Designing a minibinder against a YkgJ family protein

Our target is a YkgJ family cysteine cluster protein from Desulfurella.

Target sequence: MCKKHLDFSYSFDDSYCKICKGYCCRGDGYVFLTQSDIEDIAAYLNLEKEQFLQTYTGKFYDKVTLANIKVNGEYTCCFLDKEGLCEIYPKRPIQCRTFPFWESMKNFSLEDLNQLCPAILKK

Starting binder sequence: DYKKEPKEEIKKYLEKMKKLIKENADELAEFLLQKLEKIVKEAEKTGKWDDEEAREEALRIFFIFQKFMNAENQ

Co-folded model of the target and the binder:
């Protein structure tokens, strides 16, 4: 499915995600959580907030992140399944829901953007 | 042919991070900047800008910085 945003010169086709098998969820792919993310994901998983934090989160400096697990020598998001898809897709963090339509990425060339994510296409 | 030189690619990441940090100081942002500056300093010392591991690390540092800046604006 191709997603577009009026203020951006590019589009995003999430069908590429199954081909790349979650590249943005692997390596040093920190996913920073807002308080609303914590509450929404905990509820989605039918967990108390504290149980969610204990089980599925870590810290990068003083920022709460989703936990990373080591798979084949590479750290990956704890919610990346073996098919390369997100187990919590309907309630994924705002960082993941708004990607790649971030203000800090707005003026990058398509070449630079594709080094970050192959699913980013010319509009 | 529009291929960029590795030196200009990595230095572009550095300049963009410096600009954004000037507007939004934060300890994590400064830490990420310091990591990227270390890569640039090593490349200047050795003259080796096309080292694939350094280029990939620079891109990952910049991408983490982008994630952090996005989280700060949410």
């Amino acid at each position: 499915m191709c997603k577009k945003h009026l203020d951006f010169s590019y589009s995003f086709d999430d069908s590429y995600c199954k081909i790349c098998k979650g590249y943005c969820c692997r390596g040093d792919g920190y996913v920073f959580l807002t308080q609303s993310d914590i509450e929404d994901i905990a509820a989605y998983l039918n967990l108390e907030k504290e149980q969610f934090l204990q089980t599925y989160t870590g810290k990068f400096y003083d920022k709460v992140t989703l936990a990373n697990i080591k798979v084949n020598g590479e750290y990956t998001c704890c919610f990346l399944d073996k098919e390369g898809l997100c187990e919590i897709y309907p309630k994924r963090p705002i960082q993941c829901r708004t990607f790649p339509f971030w203000e800090s990425m707005k003026n990058f060339s398509l070449e630079d953007l594709n080094q970050l994510c192959p699913a980013i296409l010319k509009k | 042919d529009y291929k960029k030189e590795p030196k200009e690619e990595i230095k572009k990441y550095l300049e963009k991070m410096k600009k954004l940090i000037k507007e939004n100081a934060d300890e994590l942002a400064e830490f990420l900047l310091q990591k990227l500056e270390k890569i640039v300093k090593e490349a200047e010392k050795t003259g080796k800008w096309d080292d694939e591991e350094a280029r990939e690390e620079a891109l990952r540092i910049f991408f983490i910085f982008q994630k952090f800046m996005n989280a700060e604006n949410q």

Every structure here is computed, and every change in binding is a prediction rather than a measurement.

We begin with Phe63Arg/Asn70Ala/Glu72Asp, which is predicted to weaken binding. All three positions lie in the binder's third helix. Phe63 ordinarily nestles among the target's Phe99, Trp102 and Leu116, Asn70 rests against that same tryptophan, and Glu72 has no regular partner. The variant cannot be placed reliably on the target. Putting a charge into a hydrophobic pocket is a plausible cause, though the substitutions are not tested separately. The starting binder remains the current lead.

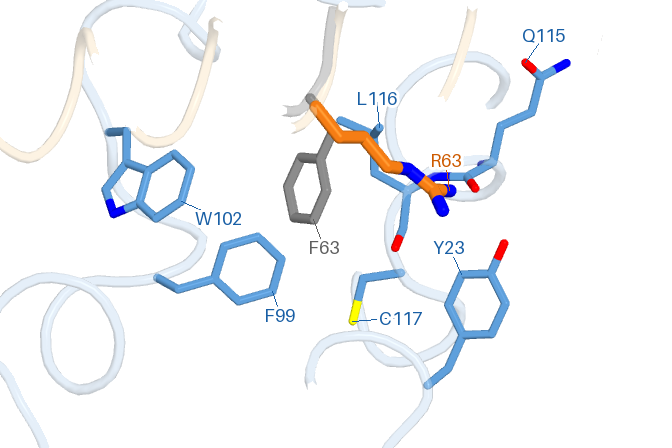
Phe63Arg is overlaid on the earlier pose near the target's Phe99, Trp102 and Leu116, with the old side chain gray, the new one orange and target residues blue. Throughout, dashed lines are the polar contacts of just the one model drawn; the discussion ignores those that don't recur across predictions.

Next comes Lys12Arg/Ala71His, and it is predicted to strengthen binding. In the first helix, Lys12 forms a salt bridge with the target's Asp112, while arginine's broader charged group reaches Glu111 as well. In the third helix, His71 keeps alanine's contact with the target's Phe32 and extends to Thr34. Either gain could matter, and both substitutions pass into the current lead.

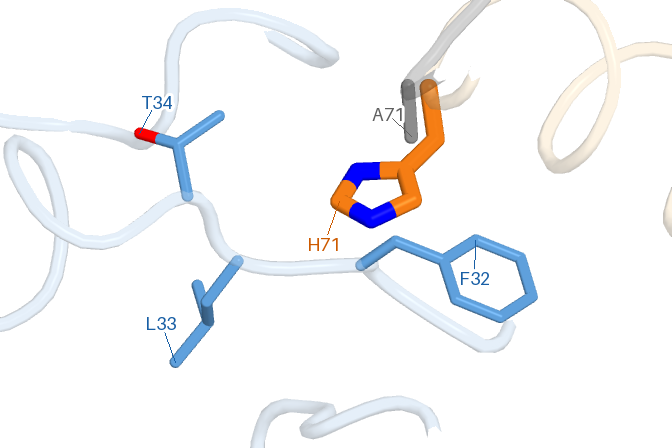
Ala71His is shown with the target's Phe32, Leu33 and Thr34.

Lys67Leu, alone, is predicted to weaken binding. This third-helix lysine lies against the target's Phe32, Gln95 and Trp102. Leucine keeps those neighbors and adds Gly29, but elsewhere the binder's Lys16 loses its salt bridge to the target's Asp112. Perhaps a branched side chain fits awkwardly here and shifts the binder. We keep lysine.

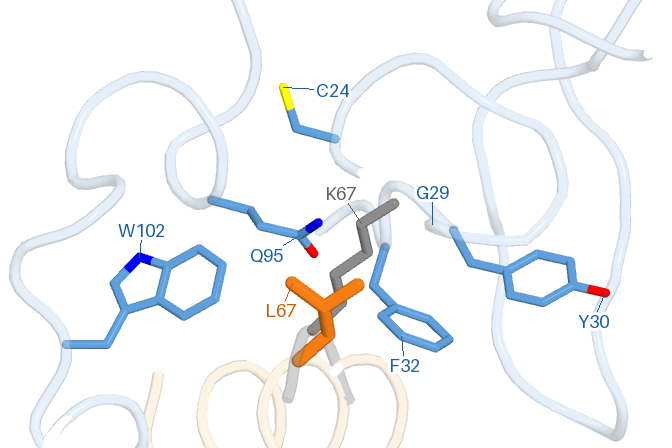
Lys67Leu is shown among the target's Gly29, Phe32, Gln95 and Trp102.

With Lys16Phe/Leu59Asn, predicted binding is essentially unchanged. Phe16, in the first helix, gives up lysine's salt bridge to the target's Asp112 and lies against Ser104 and Phe108. Asn59, in the third, only grazes the target's Gln115, where leucine made firmer contact. The effects may be small or may cancel, and neither substitution is retained.

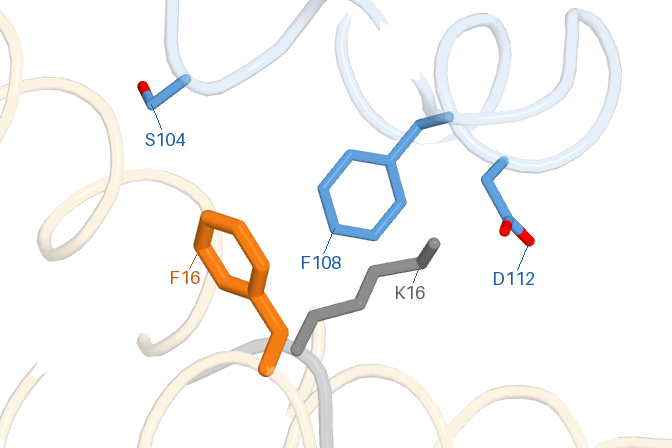
Lys16Phe is shown beside the target's Ser104, Phe108 and Asp112.

Now take Leu28Asp, which is predicted to weaken binding sharply. Leu28, in the second helix, covers an aromatic patch made of the target's Phe32, Phe60 and Tyr61. With aspartate, no dependable bound arrangement emerges. Its short side chain probably holds a charge against those rings, where shedding water is costly. Leucine stays.

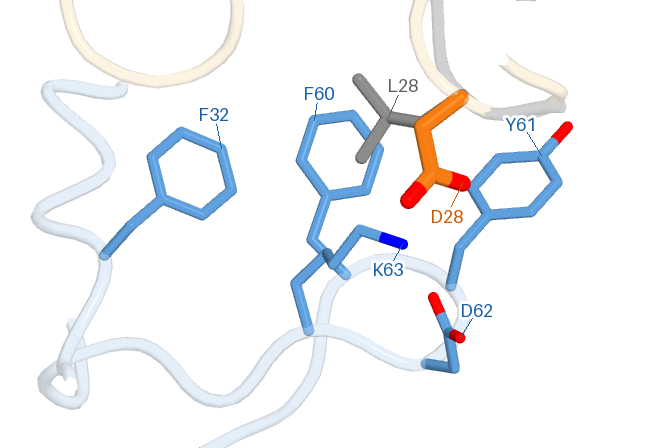
Leu28Asp is overlaid on the earlier pose by the target's Phe32, Phe60, Tyr61, Asp62 and Lys63.

The design Tyr13Met/Leu20Met/Lys67Ala is predicted to strengthen binding. In the first helix, Met13 drops tyrosine's faint contact with the target's Gln115, and Met20 meets Ser104 as leucine did. Ala67 still touches the target's Phe32 and Trp102. Meanwhile the binder's Arg55 gains a hydrogen bond to the target's Gln115, and its Glu56 and Leu59 engage the target's Tyr23. A smaller residue at 67 may let the third helix settle better, but we cannot divide the credit. This becomes the current lead.

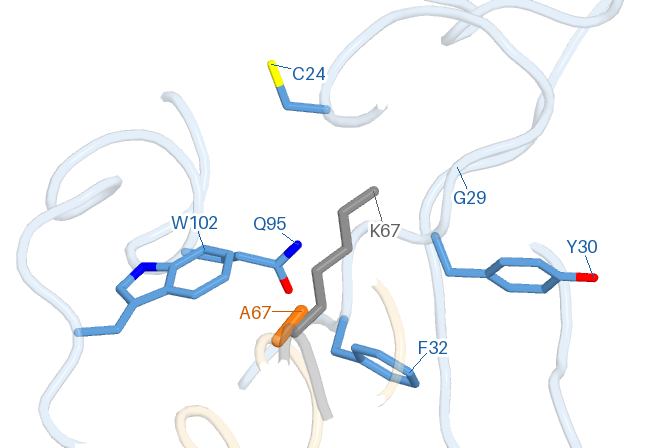
Lys67Ala is shown with the target's Phe32, Gln95 and Trp102.

Met20Leu/Ala67Ile is predicted to weaken binding. The restored Leu20 leaves the target's Ser104 and merely brushes Asn107. Ile67 adds the target's Gln95 to alanine's neighbors, yet the binder's Lys16 again loses its salt bridge to the target's Asp112. The echo of Lys67Leu suggests that branched bulk is unwelcome at 67, although position 20 may contribute. We keep methionine and alanine.

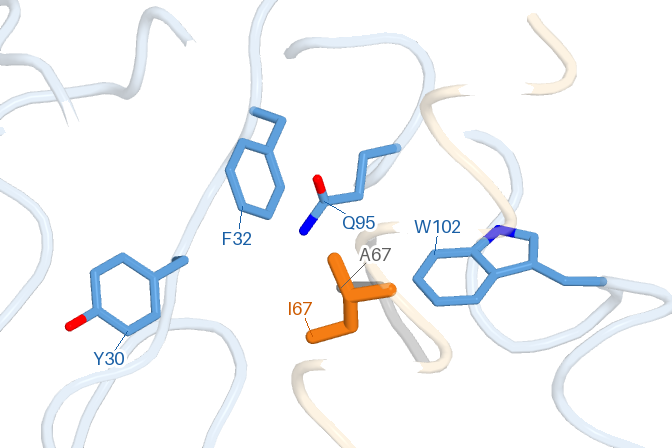
Ala67Ile is shown among the target's Tyr30, Phe32, Gln95 and Trp102.

For Glu9Ile/Asn70Arg, the prediction is much weaker binding. Glu9, in the first helix, has only a glancing contact with the target's Gln115, whereas Asn70 sits against Trp102. The variant has no trustworthy placement, so we cannot inspect its contacts. A long, charged arginine might crowd the tryptophan, but isoleucine could share the blame. Both are set aside.

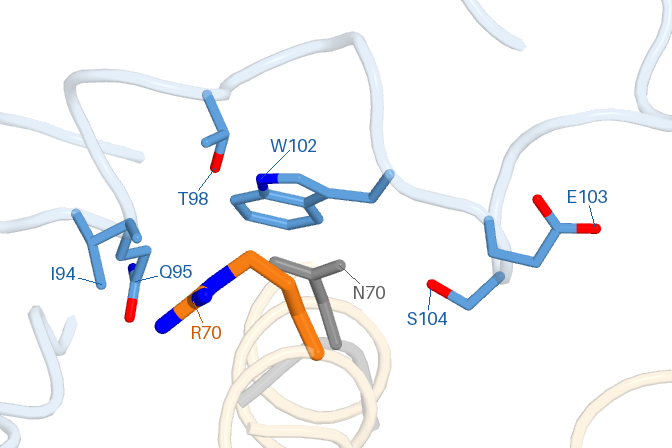
Asn70Arg is shown near the target's Ile94, Gln95, Thr98 and Trp102.

Phe63Met leaves predicted binding about where it was. In the current lead, Phe63 touches the target's Tyr23, Cys24, Phe99, Trp102 and Leu116, and methionine reaches all but Cys24. This pocket therefore seems to need hydrophobic bulk more than an aromatic ring as such. With nothing gained, phenylalanine stays.

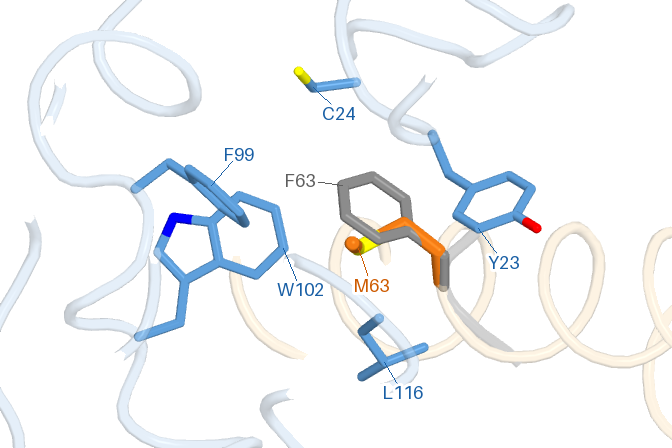
Phe63Met is shown among the target's Tyr23, Cys24, Phe99, Trp102 and Leu116.

Then we have Tyr2Glu/Leu28Phe, predicted to weaken binding. Tyr2, in the binder's opening loop, skims the target's Glu111 and Gln115, and glutamate makes no lasting contact. Phe28 covers the same aromatic patch as leucine and also reaches the target's Lys63, while the binder's Arg55 loses its hydrogen bond to the target's Gln115. These contacts do not clearly explain the decline. The current lead stands.

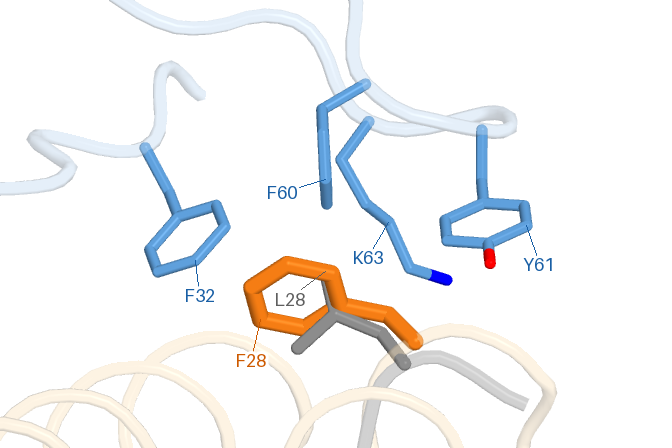
Leu28Phe is shown against the target's Phe32, Phe60, Tyr61 and Lys63.

At the same positions, Tyr2His/Leu28Ala is predicted to make little difference to binding. His2 finds no regular partner. Ala28 loses the target's Phe32 but still touches Phe60 and Tyr61. Apparently leucine's bulk is dispensable, which suggests that aspartate's trouble came from its charge more than its small size. Neither substitution goes forward.

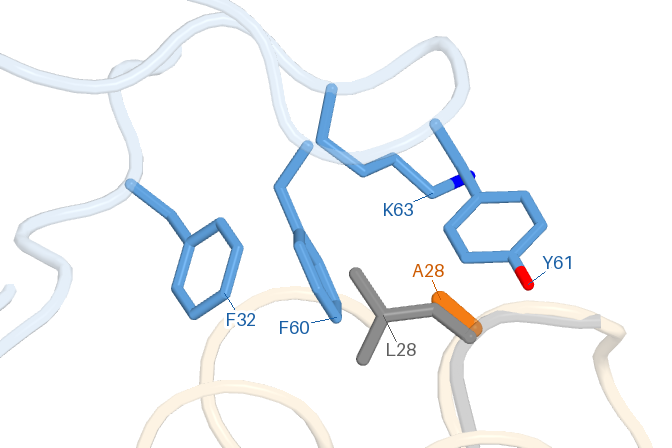
Leu28Ala is shown against the target's Phe32, Phe60, Tyr61 and Lys63.

Glu9Lys/Ile64Asp is predicted to strengthen binding. Reversing the charge at position 9 turns a marginal contact into a salt bridge with the target's Glu111. In the third helix, Ile64 lies against the target's Tyr30 and Phe32; aspartate gives up Phe32 but hydrogen bonds to the backbone of Tyr30. The binder's Arg60 also gains hydrogen bonds to the backbone of the target's Tyr23 and Arg26. Loops often leave backbone groups free for polar partners, which may explain why aspartate suits this spot. The pair, whose effects we cannot separate, enters the current lead.

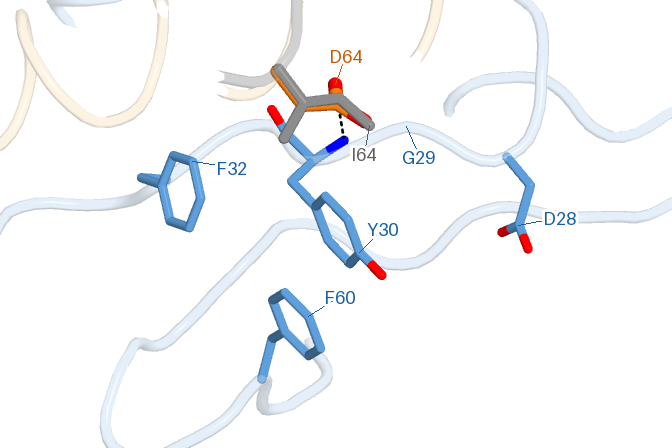
Ile64Asp is shown beside the target's Asp28, Gly29, Tyr30 and Phe32.

Ala67Leu/Gln74Leu is predicted to weaken binding greatly. Ala67 now fits against the target's Phe32, Gln95 and Trp102, and Gln74, at the binder's tail, touches the target's Ile94. With both leucines, the complex cannot be modelled with confidence. Crowding at 67 would agree with what we have seen, though the tail may matter too. We carry neither forward.

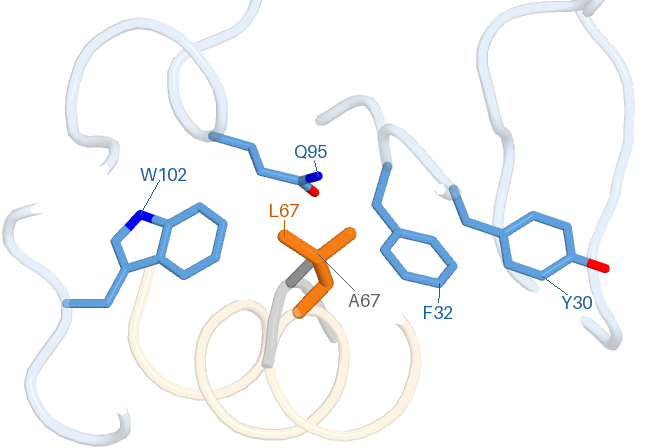
Ala67Leu is shown among the target's Tyr30, Phe32, Gln95 and Trp102.

The single substitution Leu28Glu is predicted to strengthen binding. Glutamate loses the target's Phe32, keeps Phe60 and Tyr61, and forms a salt bridge with the target's Lys63, which the binder's Asp26 relinquishes. It also comes near the target's Asp62, a like charge that seems to be tolerated. Why does it differ so much from aspartate? Its extra methylene probably lets it lie along the rings while carrying the charge out to the lysine, although aspartate was tried in an earlier background. Glu28 joins the current lead.

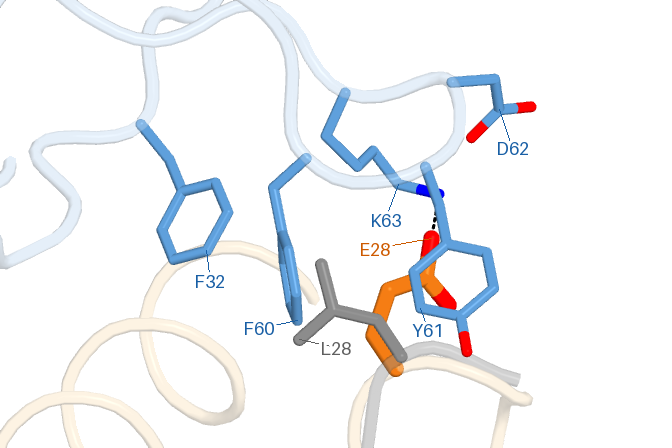
Leu28Glu is shown with the target's Phe60, Tyr61, Asp62 and Lys63.

Arg60Lys/Phe68Val, both in the third helix, is predicted to weaken binding. Lys60 stays near the target's Tyr23 and touches Asp28, but lacks arginine's hydrogen bonds to the backbone of Tyr23 and Arg26. Val68 keeps the target's Phe32 but no longer reaches Lys63 as phenylalanine does. Either loss could be responsible, and the current lead is unchanged.

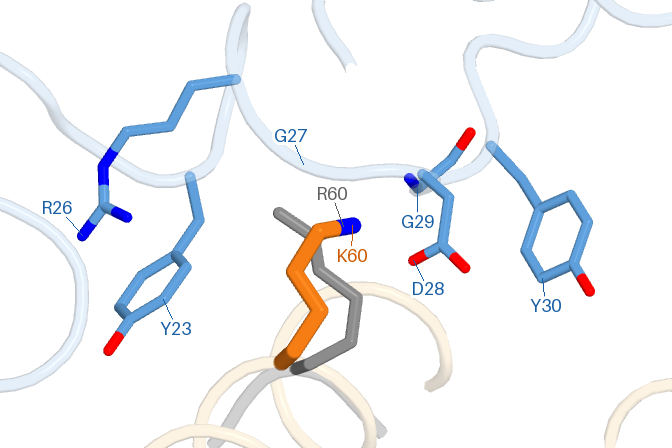
Arg60Lys is shown along the target's loop from Tyr23 to Tyr30.

Weaker binding is also predicted for Glu28Ala/Arg60Lys. Ala28 retains the target's Phe60 and Tyr61 but forfeits the salt bridge to Lys63. Lys60 now forms a salt bridge with the target's Asp28, yet again misses the backbone hydrogen bonds. Arginine's branched tip can probably span those backbone groups in a way lysine cannot, though lysine is never tested alone. We keep glutamate and arginine.

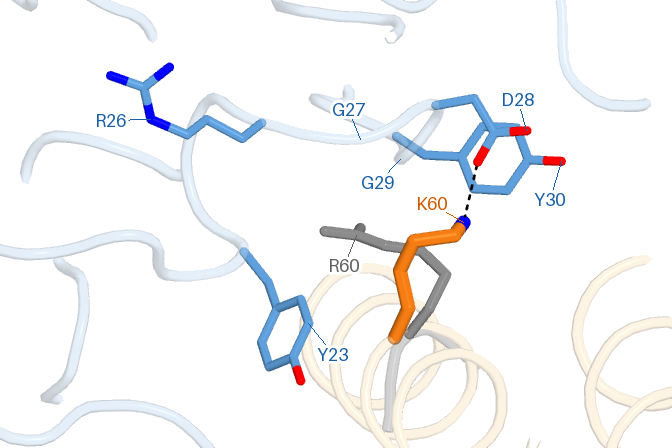
Arg60Lys is shown near the target's Tyr23, Arg26, Asp28 and Gly29.

Phe62Leu/Ala67Ile/Met69Glu is predicted to weaken binding severely. Along the third helix, Phe62 rests against the target's Phe108 and Leu116, Ala67 against Phe32 and Trp102, and Met69 just reaches Ser104. The variant yields no credible pose. It shrinks a hydrophobic contact, adds bulk at 67 and introduces a charge, any of which might hurt. None is kept.

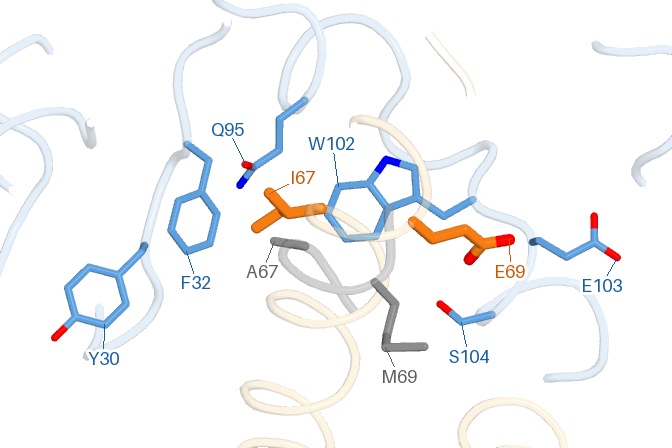
Ala67Ile and Met69Glu are shown near the target's Phe32, Gln95, Trp102 and Ser104.

The best design, then, carries Glu9Lys/Lys12Arg/Tyr13Met/Leu20Met/Leu28Glu/Ile64Asp/Lys67Ala/Ala71His, and is predicted to bind far more strongly than the starting binder.

Final binder sequence: DYKKEPKEKIKRMLEKMKKMIKENADEEAEFLLQKLEKIVKEAEKTGKWDDEEAREEALRIFFDFQAFMNHENQ

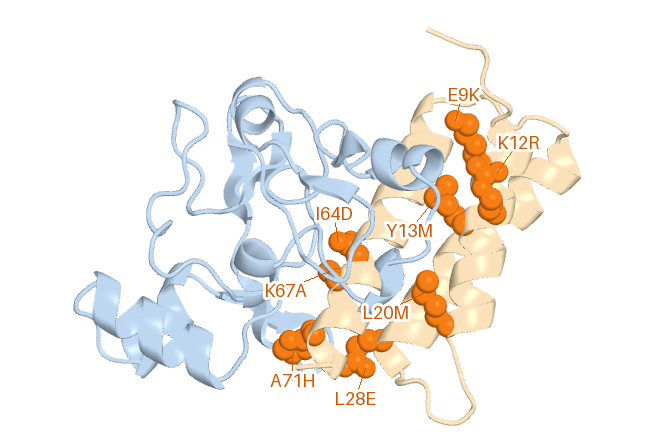
The final complex is shown with the target pale blue, the binder pale orange and the side chains that differ from the start as orange spheres.

So what does this target want? The predictions favor a third helix that carries the interface with hydrophobic side chains: phenylalanine or methionine at binder position 63 for the target's Phe99, Trp102 and Leu116 pocket, supported by Phe62 and Phe68. They favor alanine at 67, with the binder's Asn70 left beside the target's Trp102 and its His71 reaching the target's Phe32 and Thr34.

Around that core, they favor polar groups with the right reach: the binder's Arg60 and Asp64 for the target's loop backbone, its Glu28 for the target's Lys63, and positive residues at 9, 12 and 16 facing the target's Glu111 and Asp112. They argue against aspartate at binder position 28 and branched bulk at 67 and, less certainly because these came with other substitutions, against arginine at 63 or 70 and lysine at 60.